Scientist: The surface in question is a helical face of a YolD-like family protein from Rummeliibacillus, together with a neighbouring loop and strands. The binder covering it is a nanobody.

The target sequence is: MPLGFPKPKRVKKSAKHPDRDEFDLEELAMTLNEAMNTNKTYSFAIFIQDEPIVGKVTKMDPNTKLITIQRYGEIFKAHFLDILKVNSYEG

The starting nanobody is: QVQLQESGGGLVQAGGSLRLSCAASGSTLSRYVMGWYRQAPGKQRELLASILNERRIYYADSVKDRFTISRDNAKNTVYLQINSLKPEDTAVYYCNSFRVTPNLGIYDYWGQGTQVTVSS

The two are predicted to dock like this:
């Protein structure tokens, strides 16, 4: 292992999301709308994240496209396109 | 710009039924998630049912055996059949349309509501 080589930074770029057509996005939109309006806790698979994010959807911002997920006062924001899967959470 | 108009509310005795309608203008509803909500005095608004298409429908557990959502794209209208009504179903019922477009526009429209009152 050569000395002095910096570890490459993990590049968090605008990488391609999995291919999803407009019907897939409509289904995601319905699921997020349900999540926000049932006030239930869900598990969210987030693009490039190793662990799912668990929480309640509290906001969907039409300008930034950010979805706010909240748990125990902690706030996580994910872009609509970064949400890959939404599952119910049983705790 | 979508505009939603609810109708079909009214006074009904317990055990009765009503069919609520939500007519839309300004855009076709076929690509929208359509939803029915209700709000009783002093309570938070509650999602009852939503529909994207015939294969993607949601019902709240409290109503799933008594309420049926449907849509008629030709009439640009969504319906909520509400059966076996109970006094606790008394509320203002709201229609909602929601869509995320391919260019990520988020569109969220609400009607003004229709009153349903269930007498014992």
């Amino acid at each position: 292992m050569p000395l002095g080589f910096p570890k490459p930074k993990r590049v968090k770029k605008s990488a391609k999301h999995p291919d999803r057509d407009e019907f897939d996005l409509e289904e995601l939109a319905m699921t997020l709308n349900e999540a926000m309006n049932t006030n239930k806790t869900y598990s969210f698979a987030i693009f490039i994240q190793d662990e799912p994010i668990v929480g309640k959807v509290t906001k969907m911002d039409p300008n930034t496209k950010l979805i706010t997920i909240q748990r125990y006062g902690e706030i996580f924001k994910a872009h609509f396109l970064d949400i890959l899967k939404v599952n119910s959470y049983e705790g | 710009q979508v505009q939603l108009q609810e109708s079909g509310g009214g006074l009904v005795q317990a055990g009765g039924s009503l069919r609520l309608s939500c007519a839309a203008s300004g855009s076709t509803l076929s690509r929208y998630v359509m939803g029915w909500y209700r709000q009783a005095p002093g309570k938070q608004r509650e999602l009852l049912a939503s529909i994207l298409n015939e294969r993607r429908i949601y019902y709240a557990d409290s109503v799933k055996d008594r309420f049926t959502i449907s849509r008629d794209n030709a009439k640009n209208t969504v319906y909520l059949q509400i059966n076996s009504l109970k006094p606790e179903d008394t509320a203002v019922y709201y229609c909602n349309s929601f869509r995320v477009t391919p260019n990520l526009g988020i569109y969220d429209y609400w009607g003004q509501g229709t009153q349903v009152t269930v007498s014992s």

Numbering runs sequentially along each chain, with no antibody scheme. What does that surface offer?

Colleague: The target's helical stretch from Glu22 to Thr38 mixes glutamates and other polar residues with hydrophobic ones such as Ala29 and Met30. Nearby lie its Met60, Pro62, Lys65, Phe80 and Leu81. Every structure here, and every gain, loss or tie, is computed rather than measured.

Scientist: The first trial is p.Leu52Tyr, in CDR2. How does it compare with the starting sequence?

Colleague: Predicted affinity is lower. Leu52 rests against the target's Glu26 and Glu27, whereas the tyrosine variant cannot be placed reliably. A long, rigid ring may fit poorly so close to the helix.

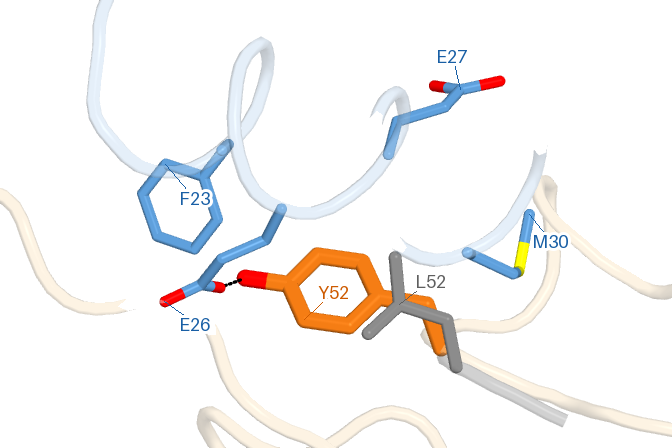
Close-up of p.Leu52Tyr near target Glu26, Glu27 and Met30, with the old side chain gray, the new one orange and target residues blue. The close-ups each come from a single predicted structure, whose polar contacts are dashed; only those that persist from model to model count as bonds in the text.

Scientist: And p.Tyr58Asn, further along CDR2?

Colleague: It scores below the parent sequence. Tyr58 lies across the target's Glu34 and Thr38, and with asparagine the binding arrangement becomes uncertain. A small amide probably cannot cover the surface that the ring does.

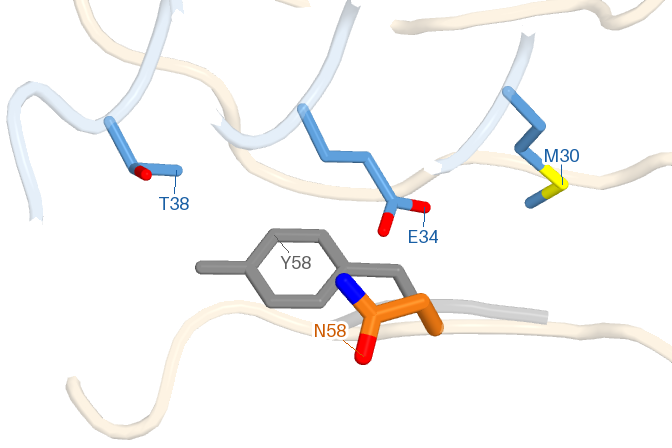
The p.Tyr58Asn site with target Met30, Glu34 and Thr38.

Scientist: What does p.Gly105Pro do in CDR3?

Colleague: Predicted binding is improved, so this becomes the parent sequence. Glycine grazes the target's Lys65, and proline only brushes Lys65 and Pro62. More happens elsewhere: binder Val33 gains contact with target Ala29, Leu52 with Met30, and Pro102 with Leu25. Meanwhile binder Leu104 lets go of target Leu81 and Lys65, including its backbone hydrogen bond to the lysine. Proline restricts the backbone, so I infer that it favors a loop shape that sits better against the helix.

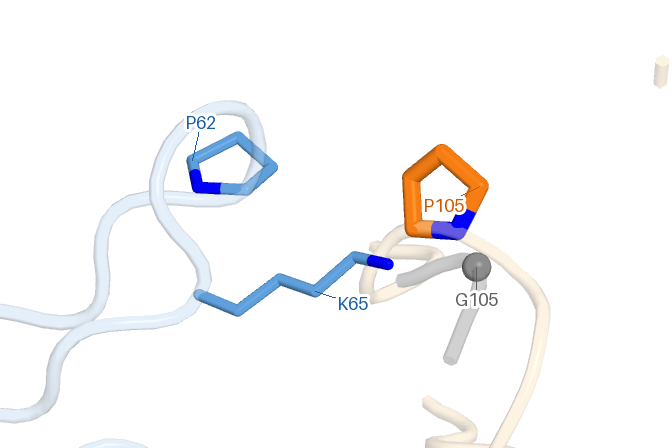
The p.Gly105Pro site beside target Pro62 and Lys65.

Scientist: Next come p.Pro105Arg and p.Ile106Ser together. What happens?

Colleague: Predicted affinity is much lower, and the complex has no dependable geometry. The pair removes the proline's constraint and the isoleucine that nestles against target Pro62 and Phe80. Either loss could matter, and this trial cannot separate them.

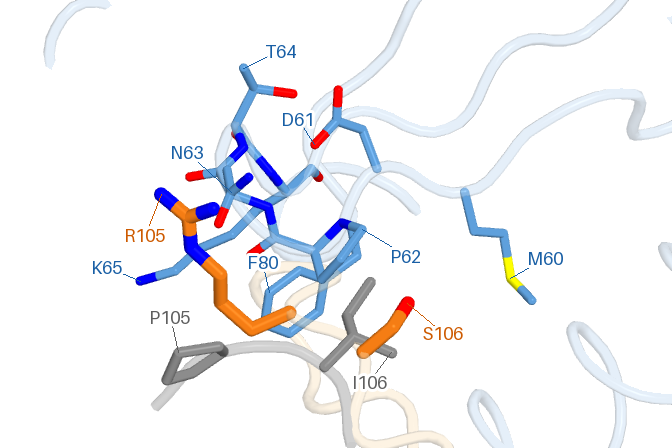
The p.Pro105Arg and p.Ile106Ser variant laid onto the parent's pose, near target Pro62, Lys65 and Phe80.

Scientist: What about pairing p.Pro105Arg with p.Asp108Asn?

Colleague: That combination scores below the parent sequence. Arg105 skims only target Pro62, and neither side chain at binder position 108 engages the target consistently. The nanobody shifts, and although its Leu104 regains target Lys65, it loses the salt bridge from Arg31 to Glu26, the contact from Val33 to Ala29, and the hydrogen bond from Tyr37 to Asn37. The hold along the helix appears to loosen.

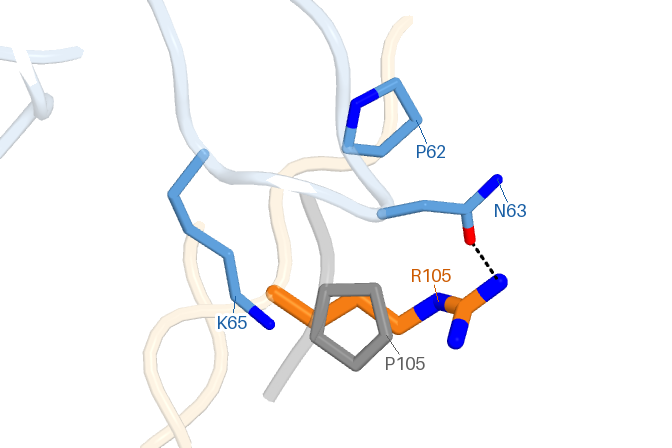
Close-up of p.Pro105Arg with target Pro62, Asn63 and Lys65.

Scientist: And p.Pro105Arg by itself?

Colleague: Predicted binding is sharply reduced, with no trustworthy placement. Arginine alone is therefore enough for a large loss. Since Pro105 hardly meets the target, loop shape is a plausible cause, though a positive charge near target Lys65 may contribute. The contacts don't explain why adding Asn108 softens the loss.

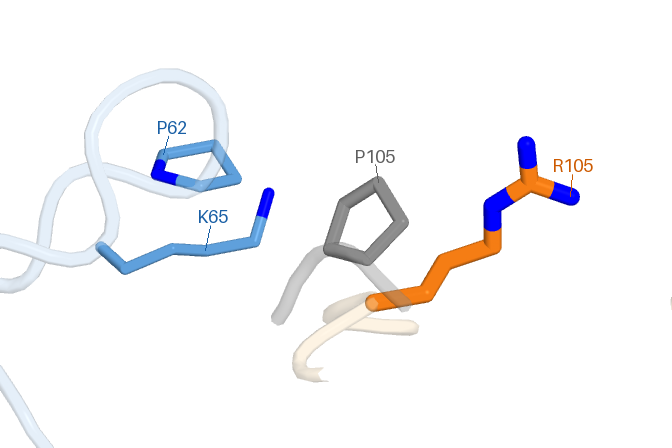
The single mutation p.Pro105Arg near target Pro62 and Lys65.

Scientist: How does p.Phe98Leu fare, at the base of CDR3?

Colleague: Its predicted affinity is lower. Phenylalanine spans the target's Ala29, Asn33 and Met60. Leucine keeps Ala29 and Asn33 but misses Met60, and binder Val33 also slips off Ala29. In this setting the smaller side chain seems to fill the space less well.

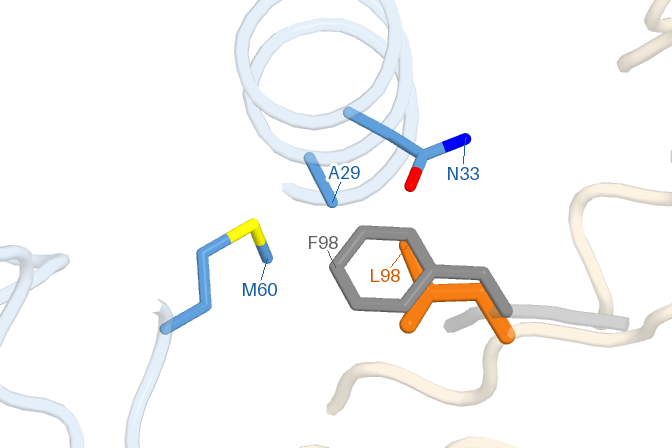
The p.Phe98Leu site among target Ala29, Asn33 and Met60.

Scientist: Staying in that loop, what about p.Val100Leu?

Colleague: It scores far above the parent sequence and replaces it. Valine contacts target Ala29 and Phe80, and leucine keeps both while reaching Leu28. Binder Pro102 also gains target Leu81, while binder Ile106 meets Lys65 and forms a backbone-to-backbone hydrogen bond with Pro62. The longer side chain probably fills a hydrophobic recess and helps seat the rest of CDR3.

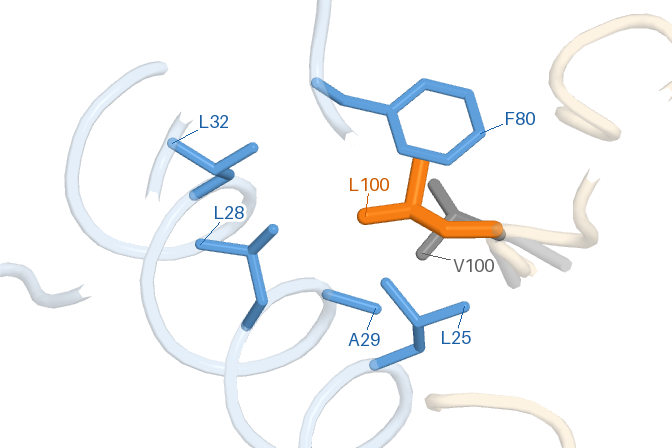
Close-up of p.Val100Leu with target Leu25, Leu28, Ala29, Leu32 and Phe80.

Scientist: Then there is p.Val33Phe, in CDR1. What is the result?

Colleague: Predicted binding is greatly reduced. Val33 sits directly against target Ala29 and Met30, and the phenylalanine variant finds no convincing fit. There is probably too little room for a ring between the nanobody and the helix.

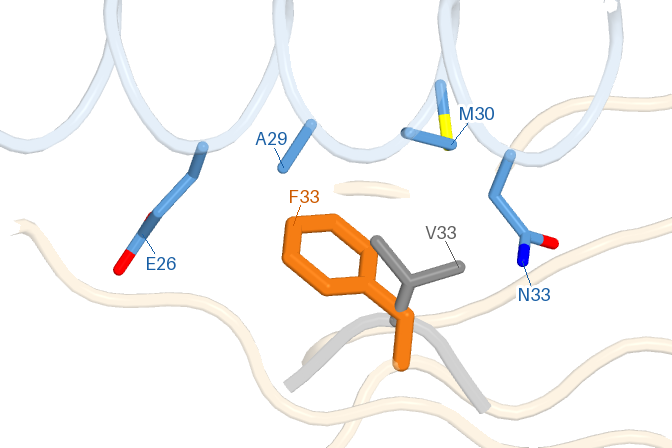
The p.Val33Phe site facing target Glu26, Ala29, Met30 and Asn33.

Scientist: How does p.Phe98Leu do now that the parent sequence carries Leu100?

Colleague: Predicted affinity is again lower. This time leucine keeps target Ala29, Asn33 and Met60, and binder Arg99 gains a salt bridge to Glu22. However, the binder's framework Tyr37 loses both its hydrogen bond and its packing with target Asn37. Missing Met60 therefore cannot be the general explanation, and a subtler change in seating may be involved.

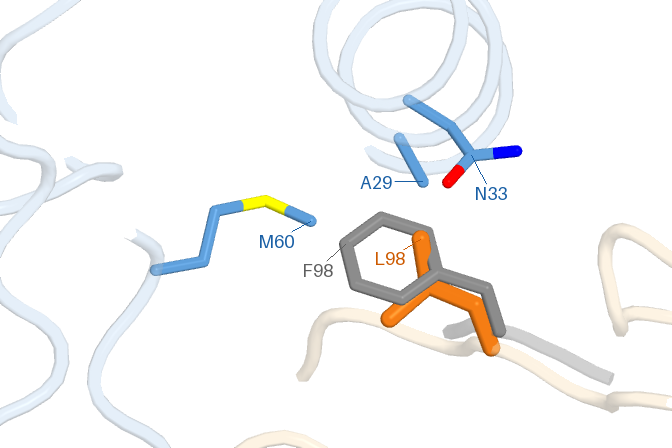
The p.Phe98Leu mutation in the Leu100 background, with target Ala29, Asn33 and Met60.

Scientist: What follows from p.Met34Phe, at the end of CDR1?

Colleague: The variant scores below the parent sequence. Neither side chain makes lasting contact with the target, yet binder Tyr37 again loses its hold on target Asn37. This position usually points into the nanobody's core, so extra bulk may disturb the binding face from behind.

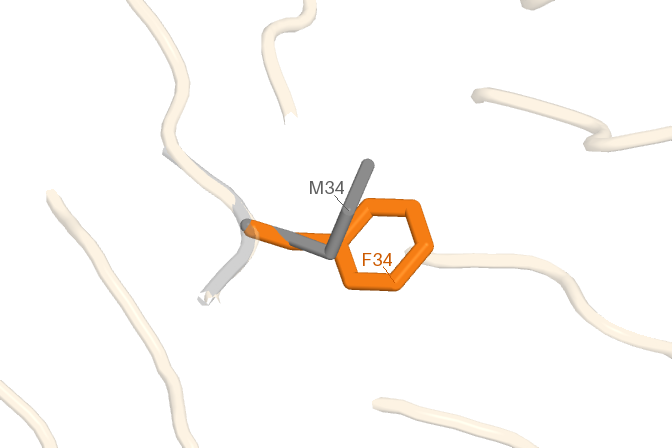
Close-up of p.Met34Phe, with no target residue near enough to be drawn.

Scientist: And p.Pro105Arg with p.Ile106Ser, on the current parent sequence?

Colleague: Predicted affinity is far lower, and the placement is unreliable. In the parent, Pro105 lightly touches target Pro62 and Asn63, while Ile106 hydrogen-bonds to the Pro62 backbone and lies against Pro62, Lys65 and Phe80. Serine could keep a backbone bond but would offer little hydrophobic surface. Still, arginine alone causes a large loss in the earlier background, so serine's share is unknown.

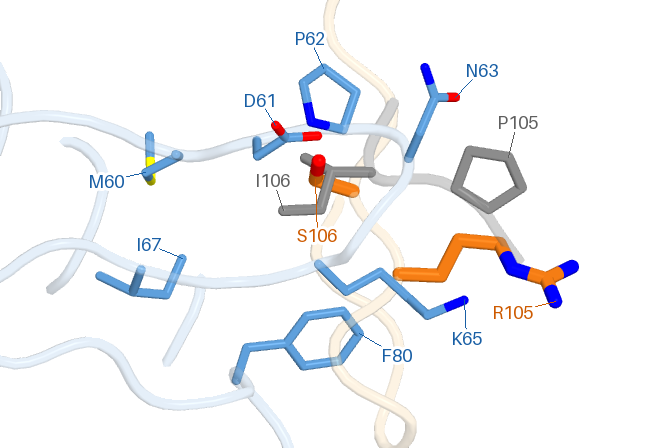
The p.Pro105Arg and p.Ile106Ser variant laid onto the Leu100 parent's pose, near target Pro62, Asn63, Lys65 and Phe80.

Scientist: What happens when p.Phe98Leu is combined with p.Tyr107Glu?

Colleague: Predicted binding is improved, and both mutations enter the parent sequence. Leu98 keeps target Ala29 and Asn33 but not Met60, and binder Tyr37 loses target Asn37. Position 107 stays essentially clear of the target as either residue, so the contacts don't explain the gain. Since Leu98 alone scores below the same parent, Glu107 makes the difference here, perhaps through loop conformation or charge. Whether it would help alongside Phe98 is untested.

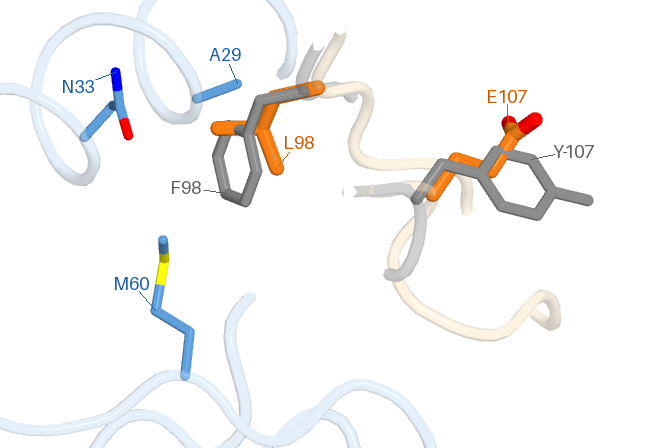
The p.Phe98Leu and p.Tyr107Glu variant, with target Ala29, Asn33 and Met60.

Scientist: Back in CDR1, what does p.Arg31His do?

Colleague: Predicted binding is essentially unchanged, and the parent sequence keeps arginine. Arg31 leans on target Glu22 and forms a salt bridge with it, while histidine hydrogen-bonds to Glu22 and Glu26. Binder Tyr37 recovers target Asn37, but Leu52 loses Met30. These exchanges seem to balance, suggesting that this acidic patch accepts either polar partner.

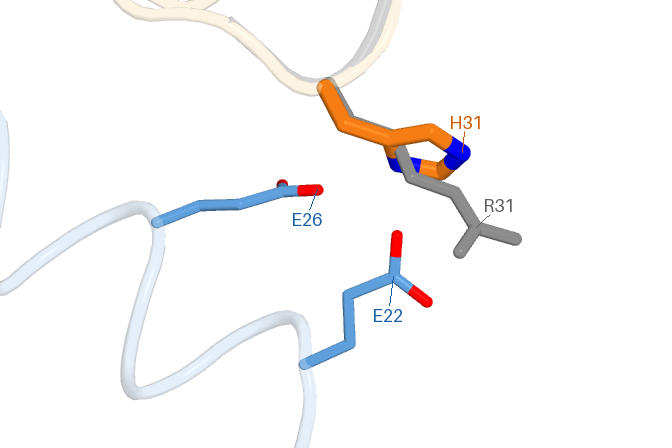
The p.Arg31His site beside target Glu22 and Glu26.

Scientist: How about p.Ile51Leu, in CDR2?

Colleague: It scores well below the parent sequence, with no credible docking arrangement. Ile51 only grazes target Met30, which hardly explains so large an effect. This side chain typically faces inward, so moving its branch point may alter the support for CDR2.

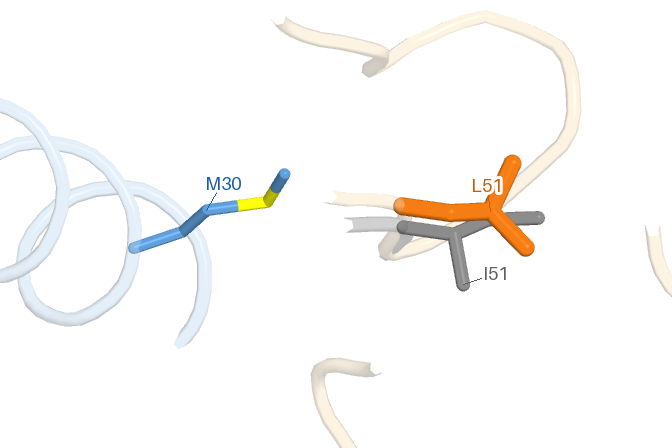
Close-up of p.Ile51Leu near target Met30.

Scientist: And p.Arg56Leu in CDR2 together with p.Thr101Phe in CDR3?

Colleague: Predicted affinity is much lower. Arg56 forms salt bridges with target Glu27 and Glu34, hydrogen-bonds to Thr31, and lies along Glu27 and Met30. Leucine merely rests against Glu26 and Glu27, and binder Ser50 and Leu52 both lose Met30. Position 101 only skims target Phe80 before and after. Losing the arginine's polar network is the likelier cause, but neither mutation is tested alone.

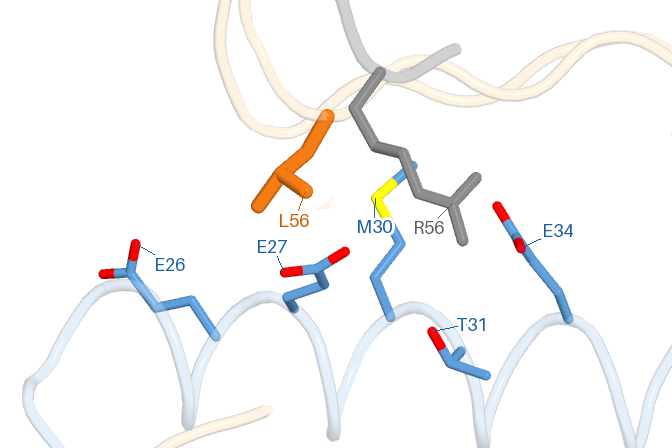
Close-up of p.Arg56Leu with target Glu26, Glu27, Met30, Thr31 and Glu34.

Scientist: Which design comes out best overall?

Colleague: The one carrying p.Phe98Leu, p.Val100Leu, p.Gly105Pro and p.Tyr107Glu, all in CDR3. Its predicted affinity is far higher than the starting nanobody's, and its interface is modelled with confidence.

Its sequence is: QVQLQESGGGLVQAGGSLRLSCAASGSTLSRYVMGWYRQAPGKQRELLASILNERRIYYADSVKDRFTISRDNAKNTVYLQINSLKPEDTAVYYCNSLRLTPNLPIEDYWGQGTQVTVSS

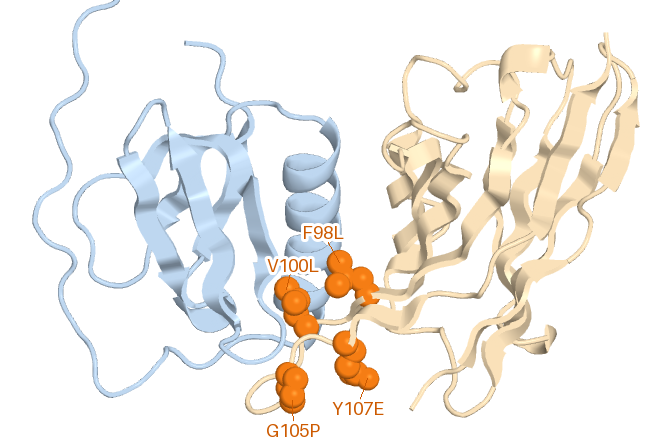
The whole final complex, with the target pale blue, the binder pale orange and side chains that differ from the start as orange spheres.

Scientist: So what does this target want from a binder?

Colleague: The predictions favor close hydrophobic packing flanked by polar partners. In CDR3, that means Leu100 reaching target Leu28, Ala29 and Phe80, Pro102 against Leu25 and Leu81, and Ile106 against Pro62, Lys65 and Phe80. Proline is preferred at binder position 105, probably for loop shape. Leu98 covers target Ala29 and Asn33, but is favored over phenylalanine only in the company of Glu107.

Along the helix, they favor compact Val33 and Leu52 around target Met30, aromatic Tyr58 over Glu34 and Thr38, and framework Tyr37 hydrogen-bonding to Asn33. The target's glutamates suit Arg56 between Glu27 and Glu34, and either arginine or histidine at binder position 31.

They argue against aromatic rings at binder positions 33 and 52, asparagine at 58, arginine at 105, and probably leucine at 56. They also favor leaving the binder's Met34 and Ile51 alone, since even residues with little target contact can reduce predicted binding.